Interviewer: A loop tyrosine, with a phenylalanine beside it, stands out on our target, a DUF4232 domain-containing protein from Amycolatopsis.

The target sequence is: MGVSRFAPLLVVALLAGCGTTPPPAPTPTPPPSPTYGPPPPSGLSLSVGQVEAGLGHRASVLTLTNLDTVPRKVTGYPDLKILAGDGEPLDVKVLHETSYFAPNPGPQDLTLQPGEKALSVLAWSATVTSGDKHTGAAISVVPIPGEPAQKQPLETDLGTTDSVKLSAWASKIGN

The starting minibinder, 63 residues long, is: SFEAMMKEMKKYMDYFEKNPDVFKEFLKQFAEFLASMGDDDDADEYFRFYFYMKFYMYSYLNP

Backbone model:
């Protein structure tokens, strides 16, 4: 009942907004995060999107790009560790689950043509309750088994949580 | 609820995929609505919807 009231309002505002409100200034597309050091030997290049934050929830999109000139198969989940400021892994569980902001449809068998991308969503909570607080400074990701790990800077304000959520590699988030 | 908002939004997904500038405007106006809610009891459901849609449309917003 309450959701139905908001849903019709959102639809009307959307349709009316196309014709009655000034268009917003374009929001710049955030640049991809830089990678550490030279490109990986596999030609599968990881980049990390800007952190999205709302209420106690955080998420970032991991993008894996096929820089090889041949198709590459990608499946499963990124093998991810969160690193502290001293470079040591935090004792944080990586859960293969749907997060607050993004679904986890489970592993898919992808074939990435040259230049194509796979996406995974890393999500965490900044909730503080009891226990030790953790702050991550980077992530270390093995994109698929047998590939070298790639490190990326990424601040993760985990609060007192001891887990993060990670979606399977997919061609689109939500499928 | 979040589920009901997603069900209603799915009716417009093809339109947004074909018209990402319209979707960007929708997100901007929805974000302004969220900012106006403050500590409203329903805010969590709307924040979840906002970010879920933003991530769902990620490929169309960042080609």
């Amino acid at each position: 009942m309450g959701v139905s009231r908001f849903a019709p309002l959102l639809v009307v505002a959307l349709l009316a907004g196309c014709g009655t409100t000034p268009p917003p200034a374009p929001t710049p597309t955030p640049p991809p995060s830089p990678t550490y050091g030279p490109p990986p030997p596999s030609g599968l290049s990881l980049s990390v999107g800007q952190v999205e934050a709302g209420l106690g929830h955080r998420a970032s999109v991991l993008t894996l790009t096929n820089l090889d000139t041949v198709p590459r198969k990608v499946t499963g989940y990124p093998d991810l560790k969160i690193l502290a400021g001293d470079g040591e892994p935090l004792d944080v569980k990586v859960l293969h689950e749907t997060s607050y902001f993004a679904p986890n449809p489970g592993p898919q068998d992808l074939t990435l043509q040259p230049g194509e991308k796979a996406l995974s969503v890393l999500a965490w909570s900044a909730t503080v309750t009891s226990g030790d607080k953790h702050t991550g400074a980077a992530i270390s990701v093995v994109p698929i088994p047998g590939e070298p790990a790639q490190k990326q800077p990424l601040e993760t304000d985990l609060g007192t949580t001891d887990s993060v959520k990670l979606s399977a590699w997919a061609s689109k988030i939500g499928n | 609820s979040f589920e009901a908002m997603m069900k209603e939004m799915k009716k417009y997904m093809d339109y947004f995929e074909k018209n990402p500038d319209v979707f960007k405007e929708f997100l901007k106006q929805f974000a302004e609505f969220l900012a106006s809610m403050g500590d409203d009891d329903d805010a969590d459901e709307y924040f979840r919807f906002y970010f879920y849609m933003k991530f769902y449309m990620y490929s169309y917003l960042n080609p």

How do they meet?

Designer: That tyrosine is Tyr100. The binder's third helix lies against its loop and across neighbouring strands, while the first two helices meet the target's largely hydrophobic N-terminal stretch. All structures and outcomes here are computed predictions, and none has been confirmed by experiment.

Interviewer: The first step mutates binder Phe30 to Glu, in the second helix. What happens?

Designer: It ranks about the same, so the starting design remains the incumbent, our best so far. Packing against target Leu10 gives way to a salt bridge with target Arg5, and the pose shifts. The gains and losses may simply cancel.

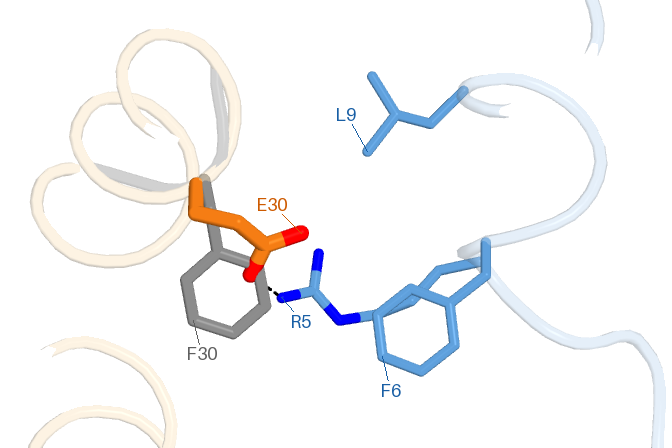
Binder Phe30 to Glu near target Arg5, Phe6 and Leu9, with the old side chain gray, the new one orange and target residues blue. The close-ups each come from a single predicted structure, whose polar contacts are dashed; the text follows the consensus of the predictions, so the two can differ.

Interviewer: And binder Arg48 to His, in the third helix?

Designer: That comes out far ahead in the prediction and becomes the incumbent. Like arginine, histidine rests against target Tyr100, hydrogen-bonds to that residue's backbone, and bonds to it through its own backbone. The pose shifts, bringing binder Phe51 onto Tyr100 while some packing on target Leu10 and Val11 goes. A compact ring may suit this loop better than a long charged chain, though such similar contacts hardly explain the size of the gain.

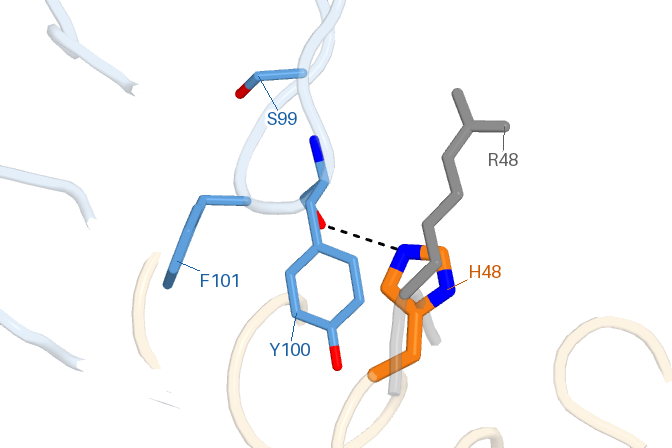
Binder Arg48 to His beside target Ser99, Tyr100 and Phe101.

Interviewer: What about binder Ala4 to Glu, in the first helix?

Designer: Computed binding holds about level, and the incumbent stays. Although the pose moves, neither residue keeps a lasting contact with the target.

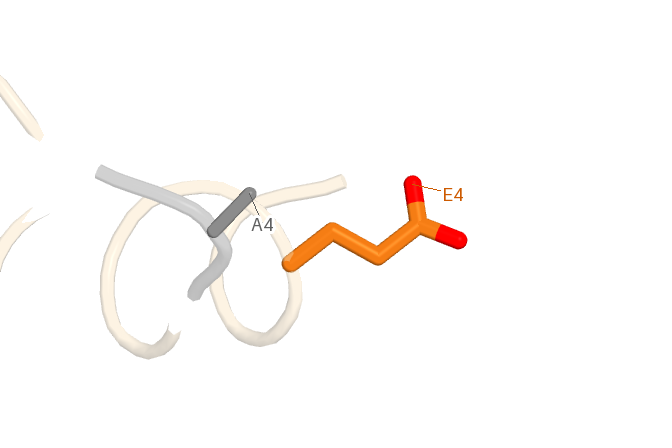
Binder Ala4 to Glu, with no target residue near enough to draw.

Interviewer: Suppose binder Glu32 goes to Ala, in the second helix, and His48 to Arg?

Designer: The pair ranks far lower and is dropped. Alanine loses the glutamate's contact with target Pro24. Arginine keeps the bonds to target Tyr100, but binder Phe51 leaves that tyrosine. This fits the earlier preference for histidine, though Ala32 may share the blame.

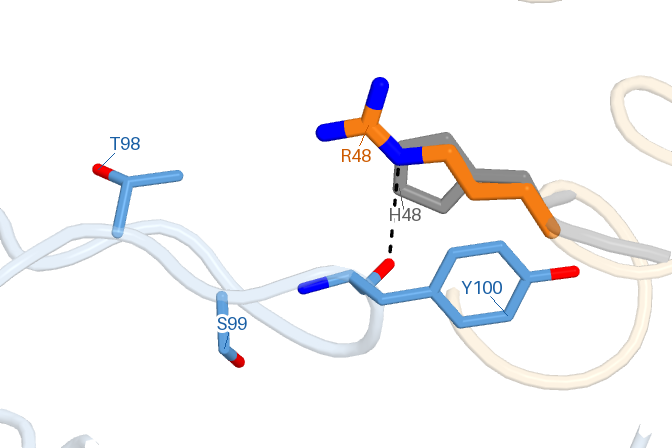
Binder His48 to Arg near target Thr98, Ser99 and Tyr100.

Interviewer: How do His48 to Trp and Tyr52 to Leu fare, both in the binder's third helix?

Designer: They fall far behind in the prediction. In the incumbent, His48 holds target Tyr100 and Tyr52 covers target Phe101, Ala102 and Pro103, but the variant cannot be placed reliably. Tryptophan might be too bulky, or leucine a poor substitute for a flat ring; the two effects cannot be separated.

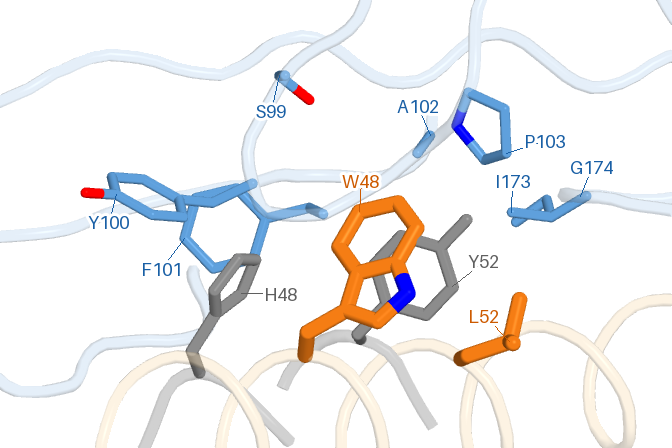
Binder His48 to Trp and Tyr52 to Leu, with target Tyr100, Phe101, Ala102 and Pro103.

Interviewer: Then binder Gln29 to Glu, in the second helix, with His48 to Phe?

Designer: Computed binding goes down sharply, so neither is kept. The binder adopts a different pose, in which position 29 leaves target Ala7 and Pro8 for a salt bridge with Lys172 and a hydrogen bond to the backbone of Asn175. Phenylalanine still touches target Tyr100 but lacks the hydrogen bonds. A ring alone may not suffice there, although either mutation could drive the rearrangement.

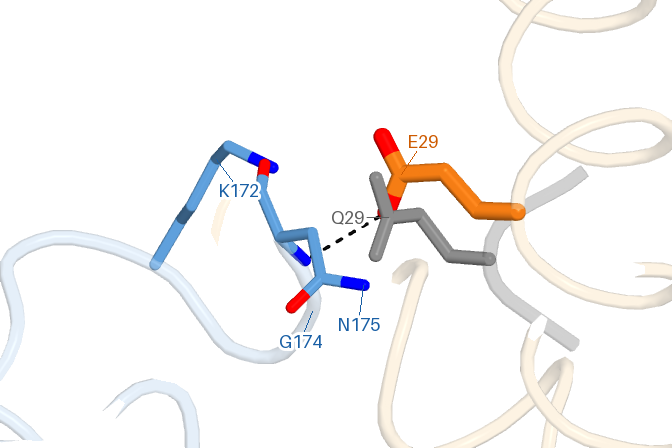
Binder Gln29 to Glu near target Lys172, Gly174 and Asn175.

Interviewer: What does binder Ser59 to Tyr do, late in the third helix?

Designer: It ranks far lower, and serine stays. Serine only grazes target Leu119, Ser171 and Lys172, whereas tyrosine presses against target Val61 and Ile173. But the binder shifts, and its Asp44, Tyr56 and Tyr58 lose target Leu55, Gly174 and Val61 respectively. The new ring seems to win its contacts at the expense of existing ones.

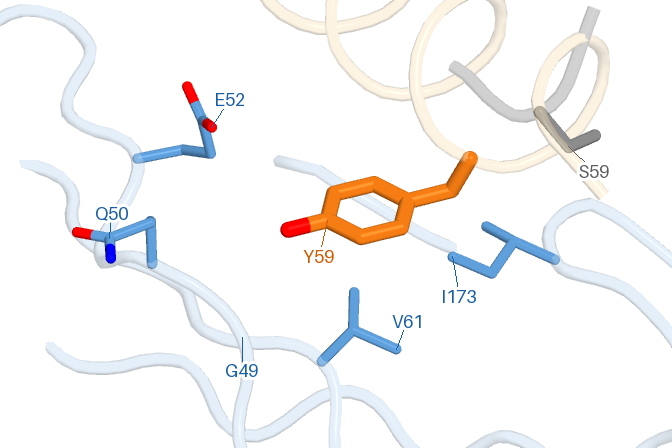
Binder Ser59 to Tyr near target Glu52, Val61 and Ile173.

Interviewer: And Ser59 to Ala, together with Ser1 to Met at the binder's tip?

Designer: This step comes out behind in the prediction and is set aside. Met1 reaches target Val3, Ser4 and Ala7, where serine had no stable partner, and Ala59 just brushes target Val61. The first helix gains contacts as the pose shifts, but the third loses packing on target Ala53 and Leu55, apparently a poor exchange.

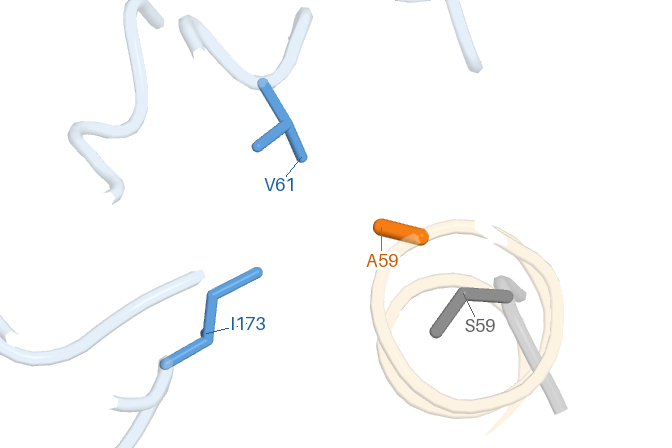
Binder Ser59 to Ala near target Val61 and Ile173.

Interviewer: What of binder Gln29 to Asn with Phe47 to Tyr, in the third helix?

Designer: Computed binding goes up, and both join His48 in the incumbent. Position 29 trades target Ala7 and Pro8 for a light touch on Leu14 and Cys18. Tyr47 keeps the phenylalanine's contact with target Leu55 and adds Gly54, whose lack of a side chain may let a ring lie close. The pose shifts too, costing binder Phe51 and Tyr52 some loop contact, and neither mutation can take sole credit.

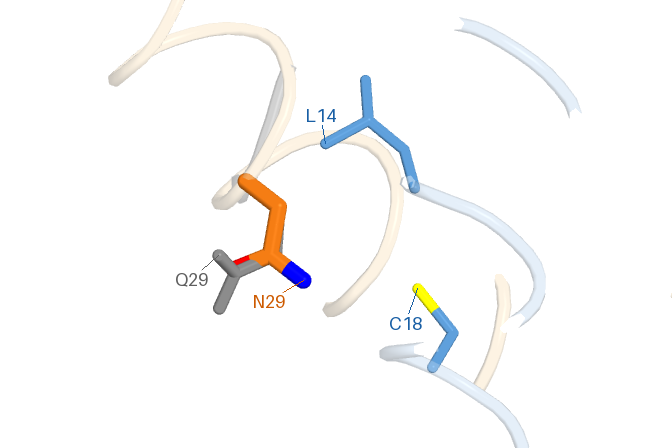
Binder Gln29 to Asn near target Leu14 and Cys18.

Interviewer: Next are Phe55 to Leu and Tyr60 to Phe, in the binder's third helix.

Designer: They rank far lower and are discarded. The incumbent's Phe55 sits among target Glu52, Ala59, Val61, Phe101, Val121 and Ile173, while its Tyr60 leans on target Lys172. The variant has no dependable placement. Leucine may underfill that mostly hydrophobic patch, but losing the tyrosine hydroxyl could also matter.

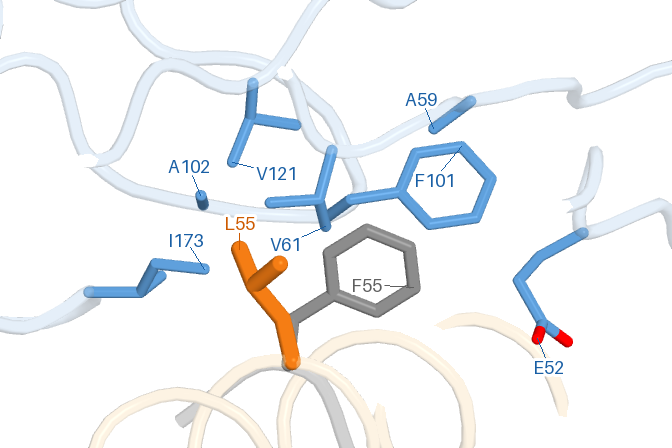
Binder Phe55 to Leu, overlaid on the earlier pose, among target Ala59, Val61, Phe101 and Val121.

Interviewer: In the same helix, how about Asp44 to Glu and Phe49 to Leu?

Designer: The prediction puts them ahead, making a new incumbent. Asp44 by now hydrogen-bonds to target His57 and Tyr100. Glutamate keeps the His57 bond and the bond from its own backbone to Tyr100, and adds packing on target Leu55, plausibly through its longer reach. Leu49 gives up target Val11, while binder Tyr52 regains target Phe101. The gain belongs to the pair.

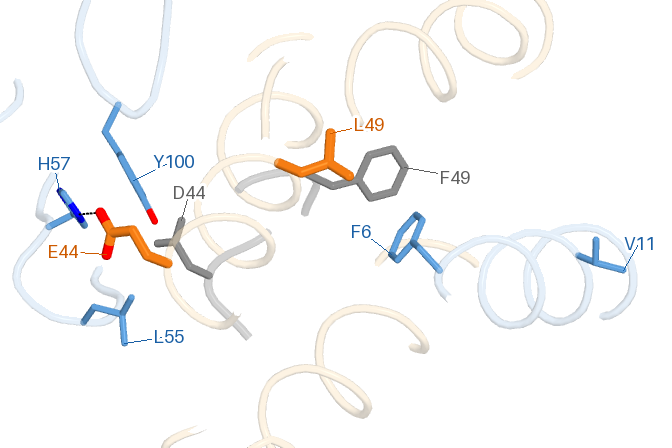
Binder Asp44 to Glu and Phe49 to Leu, with target Val11, Leu55, His57 and Tyr100.

Interviewer: What follows from binder Val22 to Tyr, in the second helix, and Tyr47 to Met?

Designer: Computed binding goes down, and the incumbent holds. Tyr22 finds target Leu15 and Cys18, where valine had no regular contact. Met47 retains target Gly54 and Leu55 but loses Tyr100, and binder Glu44 loses its bonds to target His57 and Tyr100.

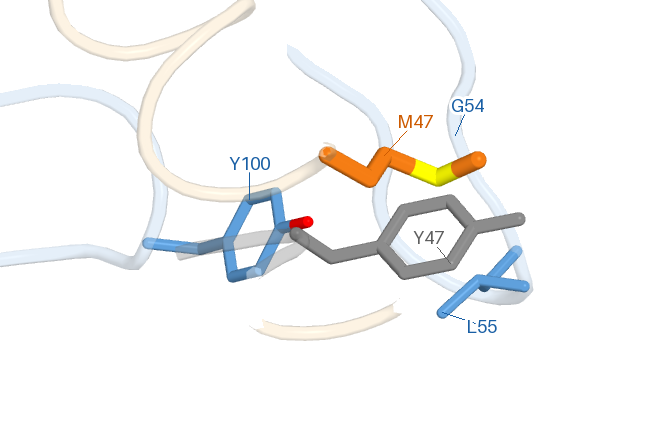
Binder Tyr47 to Met beside target Gly54, Leu55 and Tyr100.

Interviewer: And if Tyr47 to Met comes with its binder neighbour, Tyr46 to Phe?

Designer: That also ranks lower and is left behind. Without its hydroxyl, position 46 loses a hydrogen bond to the backbone of target Val3, though it keeps Phe6 and adds Leu10. Met47 touches only target Leu55, and the same Glu44 bonds vanish. The repetition suggests that Tyr47 helps seat Glu44, although methionine is never tried alone.

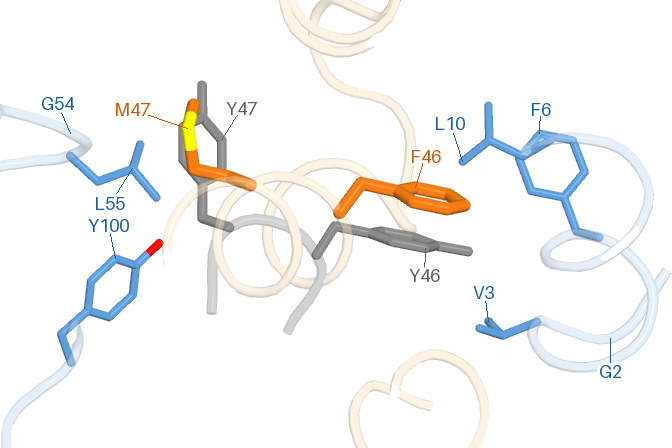
Binder Tyr47 to Met and Tyr46 to Phe, with target Val3, Phe6, Leu55 and Tyr100.

Interviewer: How about binder Tyr47 to Arg plus His48 to Arg?

Designer: They land far behind the incumbent in the prediction. Arg47 keeps only target Leu55. Arg48 hydrogen-bonds to the backbones of target Ser99 and Tyr100, yet binder Glu44 again loses its bonds. Flexible, charged chains probably fit this surface less well than the rings they replace.

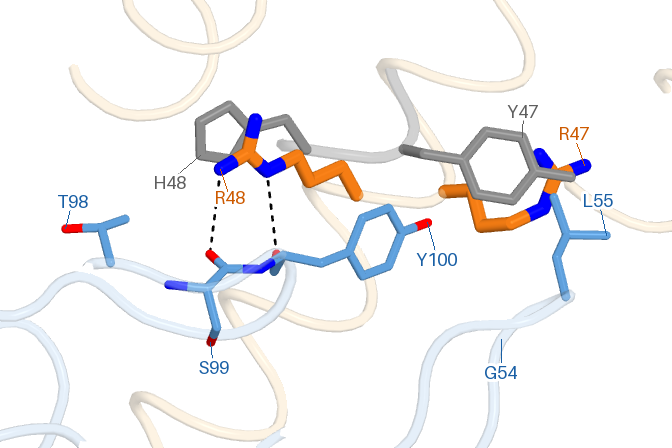
Binder Tyr47 to Arg and His48 to Arg, with target Gly54, Leu55, Ser99 and Tyr100.

Interviewer: Consider Asn19 to Tyr, in a binder loop, with Tyr56 to His in the third helix.

Designer: The ranking is essentially unchanged, so neither carries forward. Position 19 has no settled contact either way. Tyr56 rests on target Gly174, whereas histidine only skims it and its neighbours, so that packing appears to tolerate some loosening.

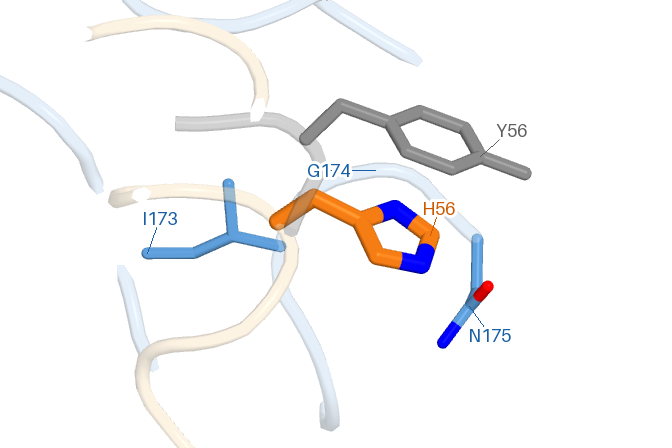
Binder Tyr56 to His near target Ile173, Gly174 and Asn175.

Interviewer: And binder Phe33 to Val, in the second helix, with Tyr56 to Thr?

Designer: This pair ranks lower, leaving the incumbent in place. Valine gains contact with target Leu10, which phenylalanine lacked, while threonine leaves target Gly174 and scarcely reaches Ile173. Position 56 may prefer a ring, given the histidine result, but both steps include another mutation.

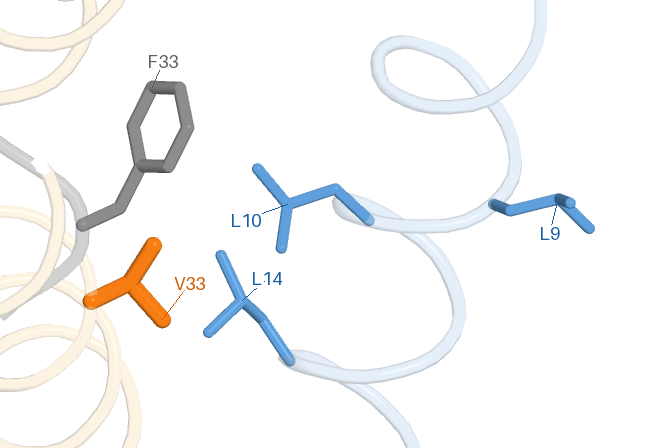
Binder Phe33 to Val near target Leu9, Leu10 and Leu14.

Interviewer: Which design is best overall?

Designer: The one carrying Gln29 to Asn, Asp44 to Glu, Phe47 to Tyr, Arg48 to His and Phe49 to Leu. It ranks far higher than the start, and its interface is predicted with confidence.

Its sequence is: SFEAMMKEMKKYMDYFEKNPDVFKEFLKNFAEFLASMGDDDDAEEYYHLYFYMKFYMYSYLNP

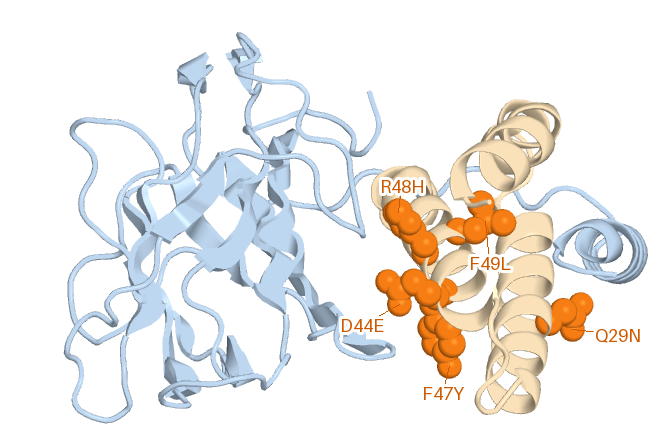
The whole final complex, with the target pale blue, the binder pale orange and side chains that differ from the start as orange spheres.

Interviewer: So what does this target want from a binder?

Designer: The predictions favor a ring-rich third helix. Around target Tyr100, they favor histidine at binder position 48, the only gain traced to a single mutation. Alongside it go tyrosine at 47, reaching target Gly54 and Leu55, and glutamate at 44, bonding to target His57.

Further along, the favored design keeps binder Phe51 and Tyr52 against target Phe101, Phe55 and Tyr58 on the hydrophobic strand surface around target Val61, and Lys54 in a salt bridge with target Glu52. At the edges, binder Tyr46, Tyr56 and Tyr60 meet target Phe6, Gly174 and Lys172 respectively. These roles rest on modelled contacts, since none of those residues is mutated alone.

The predictions argue against arginine at binder position 48 and tyrosine at 59. Less directly, paired mutations discourage phenylalanine or tryptophan at 48 and removing the rings at 47, 52, 55 or 56. They favor preserving the third helix's fit over adding contacts to the target's N-terminal stretch at its expense.